# Changing a Nanobody's Interface with Profilin-1

The target was profilin-1 (pfn-1) from *Caenorhabditis elegans*.

Target sequence: MSGWNAYIDTMTAAAPSIKRCAIVGAADGSVWARTEADNVFKASEEELKTFVALFNDVTQVPAKGADIEGVHYVVPRTEESLIFGKKENTGFFAVKTKSAVLIAVYEGPNEVAAQVRKAVESMQTYLNNAGY

Starting nanobody (numbered sequentially, not by an antibody scheme): QVQLQESGGGLVQPGGSLRLSCAASGFTFSDYYMYWVRQAPEKGLEWVSTISSSGSTIYYKDSVKGRFTVSRDNAKNTLYLQMNSLKPEDAAQYYCATDAPSGEPEYYWYDYRGQGTQVTVSS

Computed backbone of the complex, before any changes:
């Protein structure tokens, strides 16, 4: 857990608008690390299992959107390893690596969304290169 | 300079039809995803439909699927929304939108949108 927590710290430092984030297993949604304490990531085990399964066919996601922490987000399009969603002044980016899904929930206007995506995709690349 | 200009809104009765158009200029239209979004009074922006750059991939919000058809004509730089079987809940200001066509990969869906066209559905 402590090794995975460093990746949480790296993502939140790279994009301060990230309010909560997690690294979860791609097969089952098990939590490998998450933001804790004042900014705990509060998705249930059942919700995370449902969420990571969306990556089995991302083309199905825009029709119904996606749920994270009990919040429903519009997903206007997807990419093969990326799901992102928006609700009012908040949003999320989720990316899949070989064995994990990285989830970052942020607040702020659309201008900060690029910083969040860059932070999450940089970590995606790093973990993929490390074999995860 | 990127410009998007919506037209074709108006007043219709429930069950009626309208066709919206969006004229695009200032960017290579055929390279970008396009979106229809709408805003009803006292509500936030609501996503309606997405169409890929070639037109080969299309998504609809469930509540409009089967009633609305998005299309594009890349030779004319124009996006369309055919709206059939209109309901009172479809009344809104409709906008066409695109990702940021500045050459950066962008996640600002809705960043570039026109002034909108009003659709009113009344009995």

All structures and outcomes here were computed predictions, not laboratory measurements.

## Trial 1

The variant carrying Thr50→Ala, Lys61→Ala and Glu106→Asp was predicted to be affinity-neutral, so the starting design remained the parent, the best design so far. In the binder's CDR2, Thr50 had hydrogen-bonded to the backbone of target Pro76, which alanine, lacking a hydroxyl, only grazed. Binder positions 61 and 106 made little contact before or after. Elsewhere, binder Tyr35 lost its hydrogen bond to target Arg77, but new contacts, including a salt bridge from binder Asp62 to target Lys64, may have compensated.

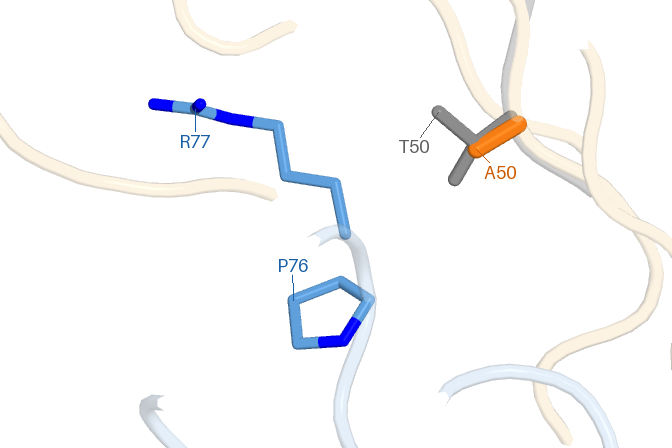
Thr50→Ala beside target Pro76 and Arg77, with the old side chain gray, the new one orange and target residues blue. Each close-up shows one of several predicted models, with close polar atoms joined by dashes; the text goes by what most predictions agree on, which may be fewer bonds.

## Trial 2

Compared with the parent, the binder carrying Thr50→Val, Tyr59→Phe, Asp99→Arg and Tyr108→Asn showed a large loss of predicted affinity and was discarded. It could not be placed reliably on the target. Binder Asp99 had formed a salt bridge with target Arg77, so arginine plausibly turned attraction into repulsion. However, the binder also lost hydroxyls at positions 50 and 59 and the ring that had rested on target Asn110 and Ala114, so no single cause could be assigned.

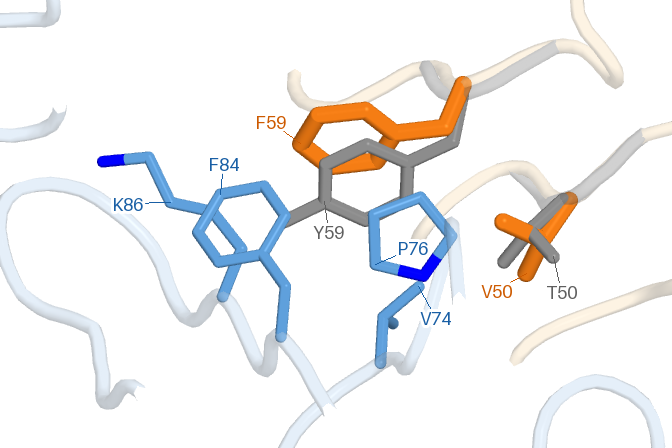
Tyr59→Phe and Thr50→Val, with the parent overlaid on the new pose, near target Val74, Pro76, Phe84 and Lys86.

## Trial 3

Once Tyr35→Glu, Glu106→Trp and Asp111→Leu were made, the binder was expected to grip far more loosely than the parent, which was kept. No dependable pose emerged. Of the three original residues, only Tyr35 in CDR1 had been closely engaged, lying against target Pro76 and Arg77 and hydrogen-bonding to the latter. Losing its ring was a likely cause, though not one tested alone.

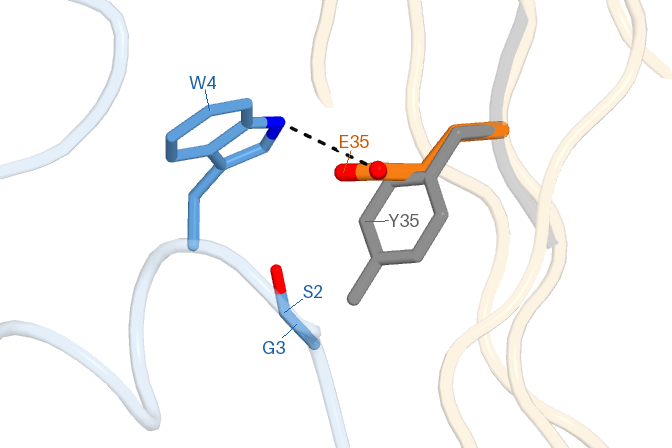
Tyr35→Glu, with the parent overlaid on the new pose, near target Ser2, Gly3 and Trp4.

## Trial 4

With Thr98→Arg, Ser102→Glu, Glu106→Asp and Tyr107→Ser, all in CDR3, the modelled interaction gained slightly in strength, and this variant became the parent. The pose shifted. Binder Asp106 lay against target Phe84, whereas the longer glutamate had found no steady partner. Binder Ser107 touched target Asn110, giving up the tyrosine's contacts with target Phe93 and Ala114. Binder Arg98 and Glu102 made no lasting contact, while Asp62 gained a salt bridge to target Lys64. The small benefit could not be traced to one change.

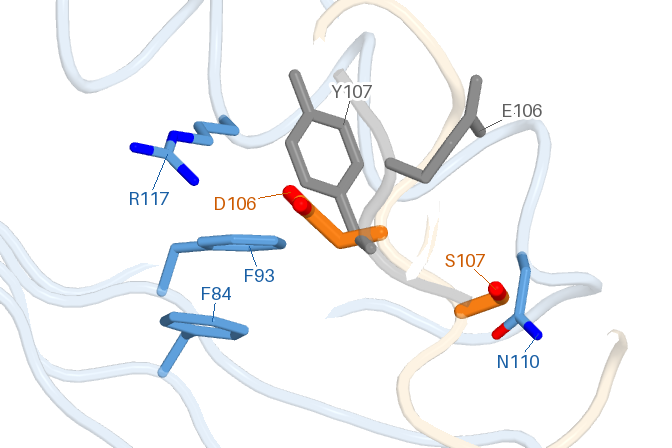
Tyr107→Ser and Glu106→Asp, with the previous parent overlaid on the new pose, near target Phe84, Phe93, Asn110 and Arg117.

## Trial 5

The combination of Arg98→Thr, Glu102→Ser and Ser107→Leu was predicted to reduce affinity, and the parent stayed. Binder Leu107 reached beyond target Asn110 to Ala113 and Ala114, reasonable partners for a nonpolar side chain, while binder positions 98 and 102 remained unengaged. However, binder Asp62 lost its salt bridge, and binder Trp109 left target Pro76. These losses may have outweighed the added packing.

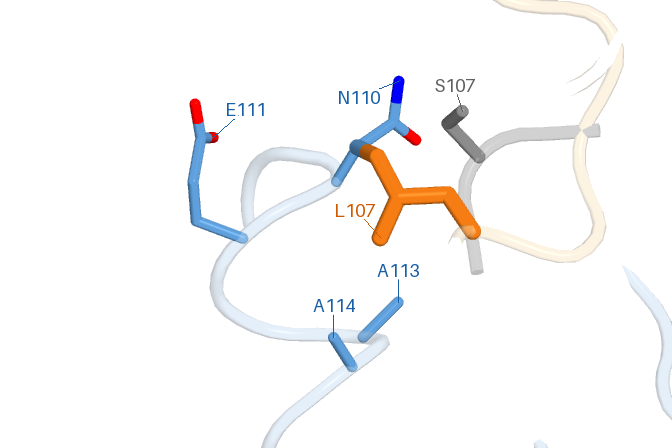
Ser107→Leu beside target Asn110, Glu111, Ala113 and Ala114.

## Trial 6

Relative to the parent, the binder carrying Asp99→Tyr, Asp106→Leu, Tyr108→Val and Trp109→Val showed a large drop in computed affinity and was set aside. Its placement was too uncertain to interpret. The changes removed the charge paired with target Arg77, the aspartate against target Phe84 and two aromatic side chains covering target Pro76. The small valines probably could not replace those broad surfaces.

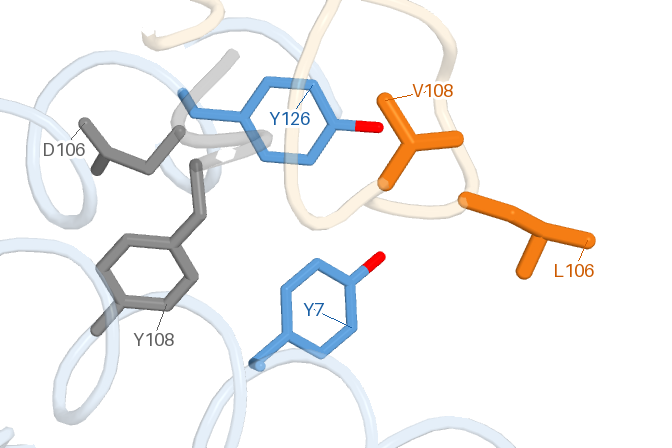
Asp106→Leu and Tyr108→Val, with the parent overlaid on the new pose, near target Tyr7 and Tyr126.

## Trial 7

After Arg98→Thr, Glu102→Ser, Ser107→Leu, Trp109→Arg and Tyr110→Ala, the binder was predicted to grip more tightly than the parent, and replaced it. In a shifted pose, binder Arg109 formed a salt bridge with target Glu111, while binder Leu107 took over the tryptophan's contact with target Pro76. Binder Ala110 lost the tyrosine's faint contacts. Unchanged residues joined in: binder Glu104 met target Phe93 and paired with target Arg117, and the backbone of binder Gly103 hydrogen-bonded to target Arg77.

The first three changes had been unfavorable in trial 5, so the difference lay with the pair at positions 109 and 110, which perhaps let CDR3 settle where its charges found partners.

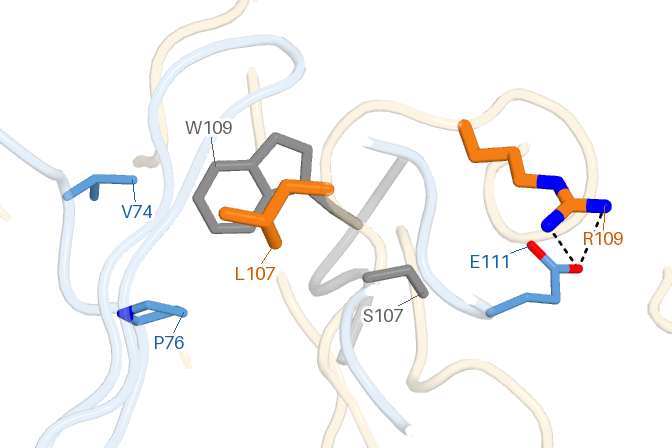
Trp109→Arg and Ser107→Leu, with the previous parent overlaid on the new pose, near target Val74, Pro76 and Glu111.

## Trial 8

With Thr50→Gln, Leu107→Val and Tyr108→Asn, the modelled interaction lost much of its strength, and the parent was retained. No trustworthy pose was found. Binder Thr50 and Leu107 had both contacted target Pro76, and binder Tyr108 had lain against target Lys86 and Glu88. Glutamine may have been too long, valine too short, or asparagine a poor substitute for a ring.

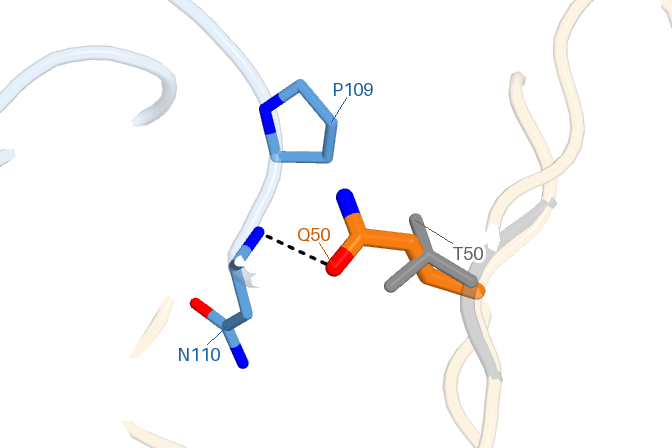
Thr50→Gln, with the parent overlaid on the new pose, near target Pro109 and Asn110.

## Trial 9

The Ala100→Thr, Glu104→Tyr and Ala110→Val variant was computed to be affinity-neutral and was not adopted. Binder Tyr104 spread across target Phe93, Asn110, Ala114 and Arg117, replacing the salt bridge to that arginine with a hydrogen bond. Meanwhile, binder Tyr35 and Gly103 lost their hydrogen bonds to target Arg77, and binder Thr100 and Val110 had no steady partners. Broader packing apparently balanced the polar losses.

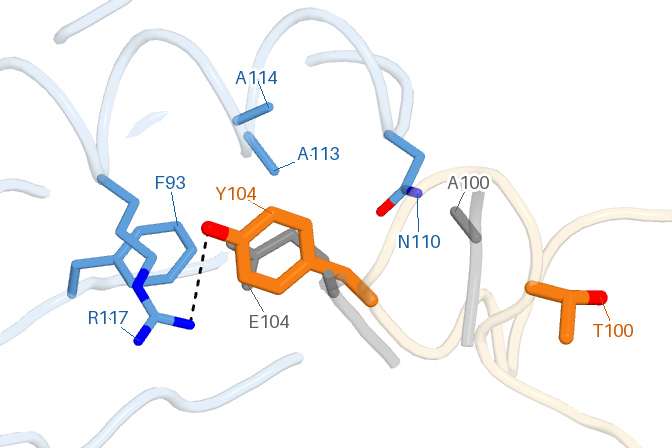
Glu104→Tyr and Ala100→Thr with target Phe93, Asn110, Ala113, Ala114 and Arg117.

## Trial 10

Compared with the parent, the binder carrying only Ser102→Glu showed a gain in predicted affinity and became the new parent. Serine had merely brushed target Asn110 and Ala114, whereas the longer glutamate packed against target Glu111 and Ala114. This brought two negative charges close together, ordinarily a penalty. The extra packing may have outweighed it, although the contacts did not fully explain the gain.

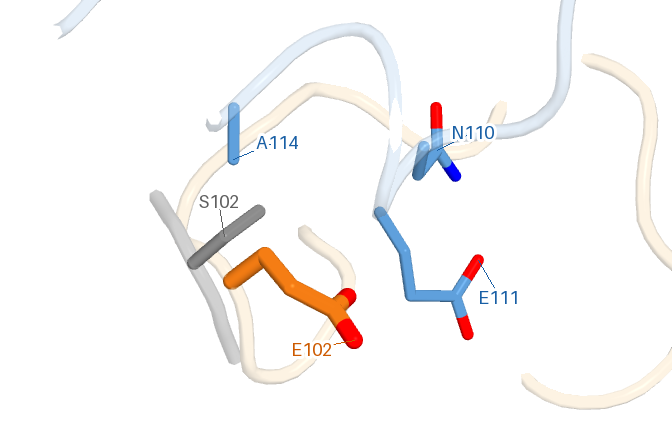
Ser102→Glu beside target Asn110, Glu111 and Ala114.

## Trial 11

Once Ala100→Thr and Ala110→Val were made, the binder was expected to grip about as tightly as the parent, which was kept. Binder Thr100 rested on target Asn110 as alanine had, and binder position 110 still made no steady contact. Both sites seemed to tolerate a slightly larger side chain without profiting from it.

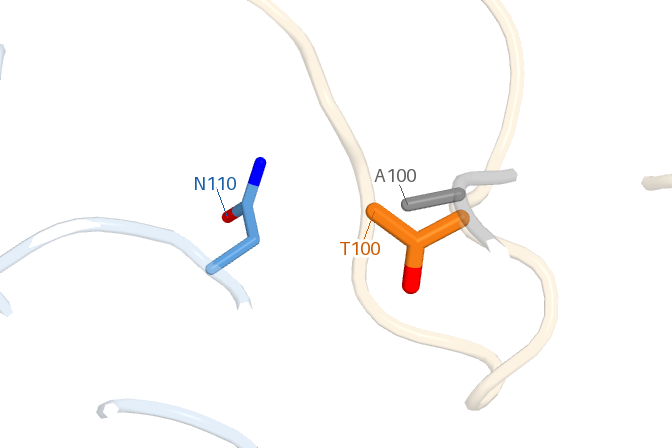
Ala100→Thr beside target Asn110.

## Trial 12

With Ala97→Val, Glu102→Ser and Ala110→Val, the predicted interaction was far weaker than the parent's, and the variant was dropped. The binder took a different pose, with its previously unengaged position 97 against target Pro109 and its Ser102 lacking the glutamate's contacts. Val110 had been tolerated before, and serine had supported the usual pose in trial 7, so suspicion fell on Val97, whose branching may have disturbed the base of CDR3.

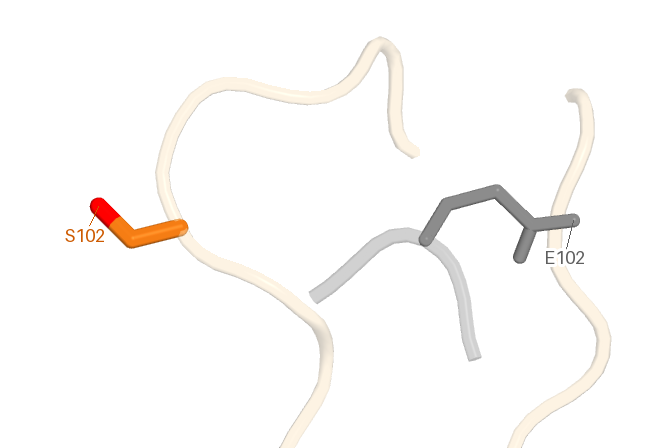
Glu102→Ser, with the parent overlaid on the new pose and no target residue close enough to draw.

## Trial 13

Together, Ala100→Tyr, Glu102→Ser and Ala110→Val were predicted to reduce affinity, leaving the parent in place. Despite its size, binder Tyr100 lost alanine's contact with target Asn110, and binder Val110 remained unengaged. Binder Ser102 gave up the packing on target Glu111 and Ala114. Given trial 10, that reversal alone might have explained the loss.

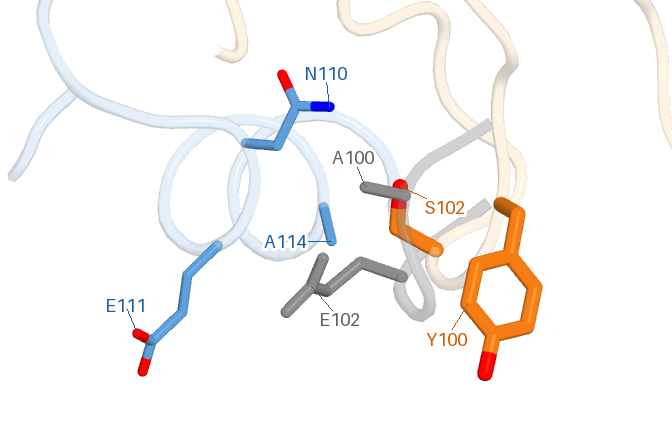
Glu102→Ser and Ala100→Tyr with target Asn110, Glu111 and Ala114.

## Trial 14

Against the parent, the binder carrying Glu102→Ser and Tyr108→Trp showed a loss of predicted affinity and was not kept. Binder Trp108 extended the tyrosine's contact with target Glu88 to target Val74 and Lys86. Binder Ser102 hydrogen-bonded to target Asn110, but binder Ala100 and Glu104 no longer packed there. The larger ring apparently could not make up for losing the glutamate.

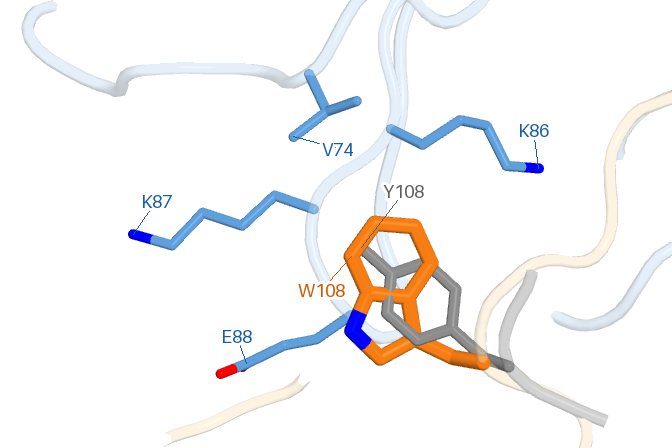
Tyr108→Trp beside target Val74, Lys86, Lys87 and Glu88.

## The final design

The best design came from trial 10. It differed from the start by Ser102→Glu, Glu106→Asp, Tyr107→Leu, Trp109→Arg and Tyr110→Ala, and was predicted to bind far better, with a confidently modelled interface.

Final sequence: QVQLQESGGGLVQPGGSLRLSCAASGFTFSDYYMYWVRQAPEKGLEWVSTISSSGSTIYYKDSVKGRFTVSRDNAKNTLYLQMNSLKPEDAAQYYCATDAPEGEPDLYRADYRGQGTQVTVSS

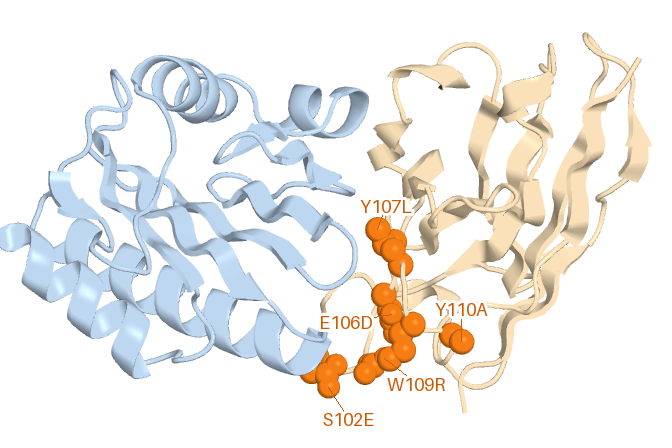
The whole final complex, with the target pale blue, the binder pale orange and side chains that differ from the start as orange spheres.

## What profilin-1 wants from a binder

The predictions favored a largely aromatic surface around target Pro62, Pro76 and Arg77, built from binder Tyr33, Tyr35, Trp47 and Tyr59, with Thr50 supplying a hydrogen bond and Leu107 nonpolar packing. Nearby, binder Asp62 paired with target Lys64.

Along the target helix bearing Glu111, Ala114 and Arg117, they favored glutamate over serine at binder position 102, the only change tested alone, and arginine at 109 together with a small residue at 110. Binder position 104 accepted glutamate or tyrosine, and position 100 alanine or threonine.

The predictions disfavored combinations that removed the ring from binder position 35 or 108, replaced its Asp99 or enlarged its Ala97, although none of these changes was isolated.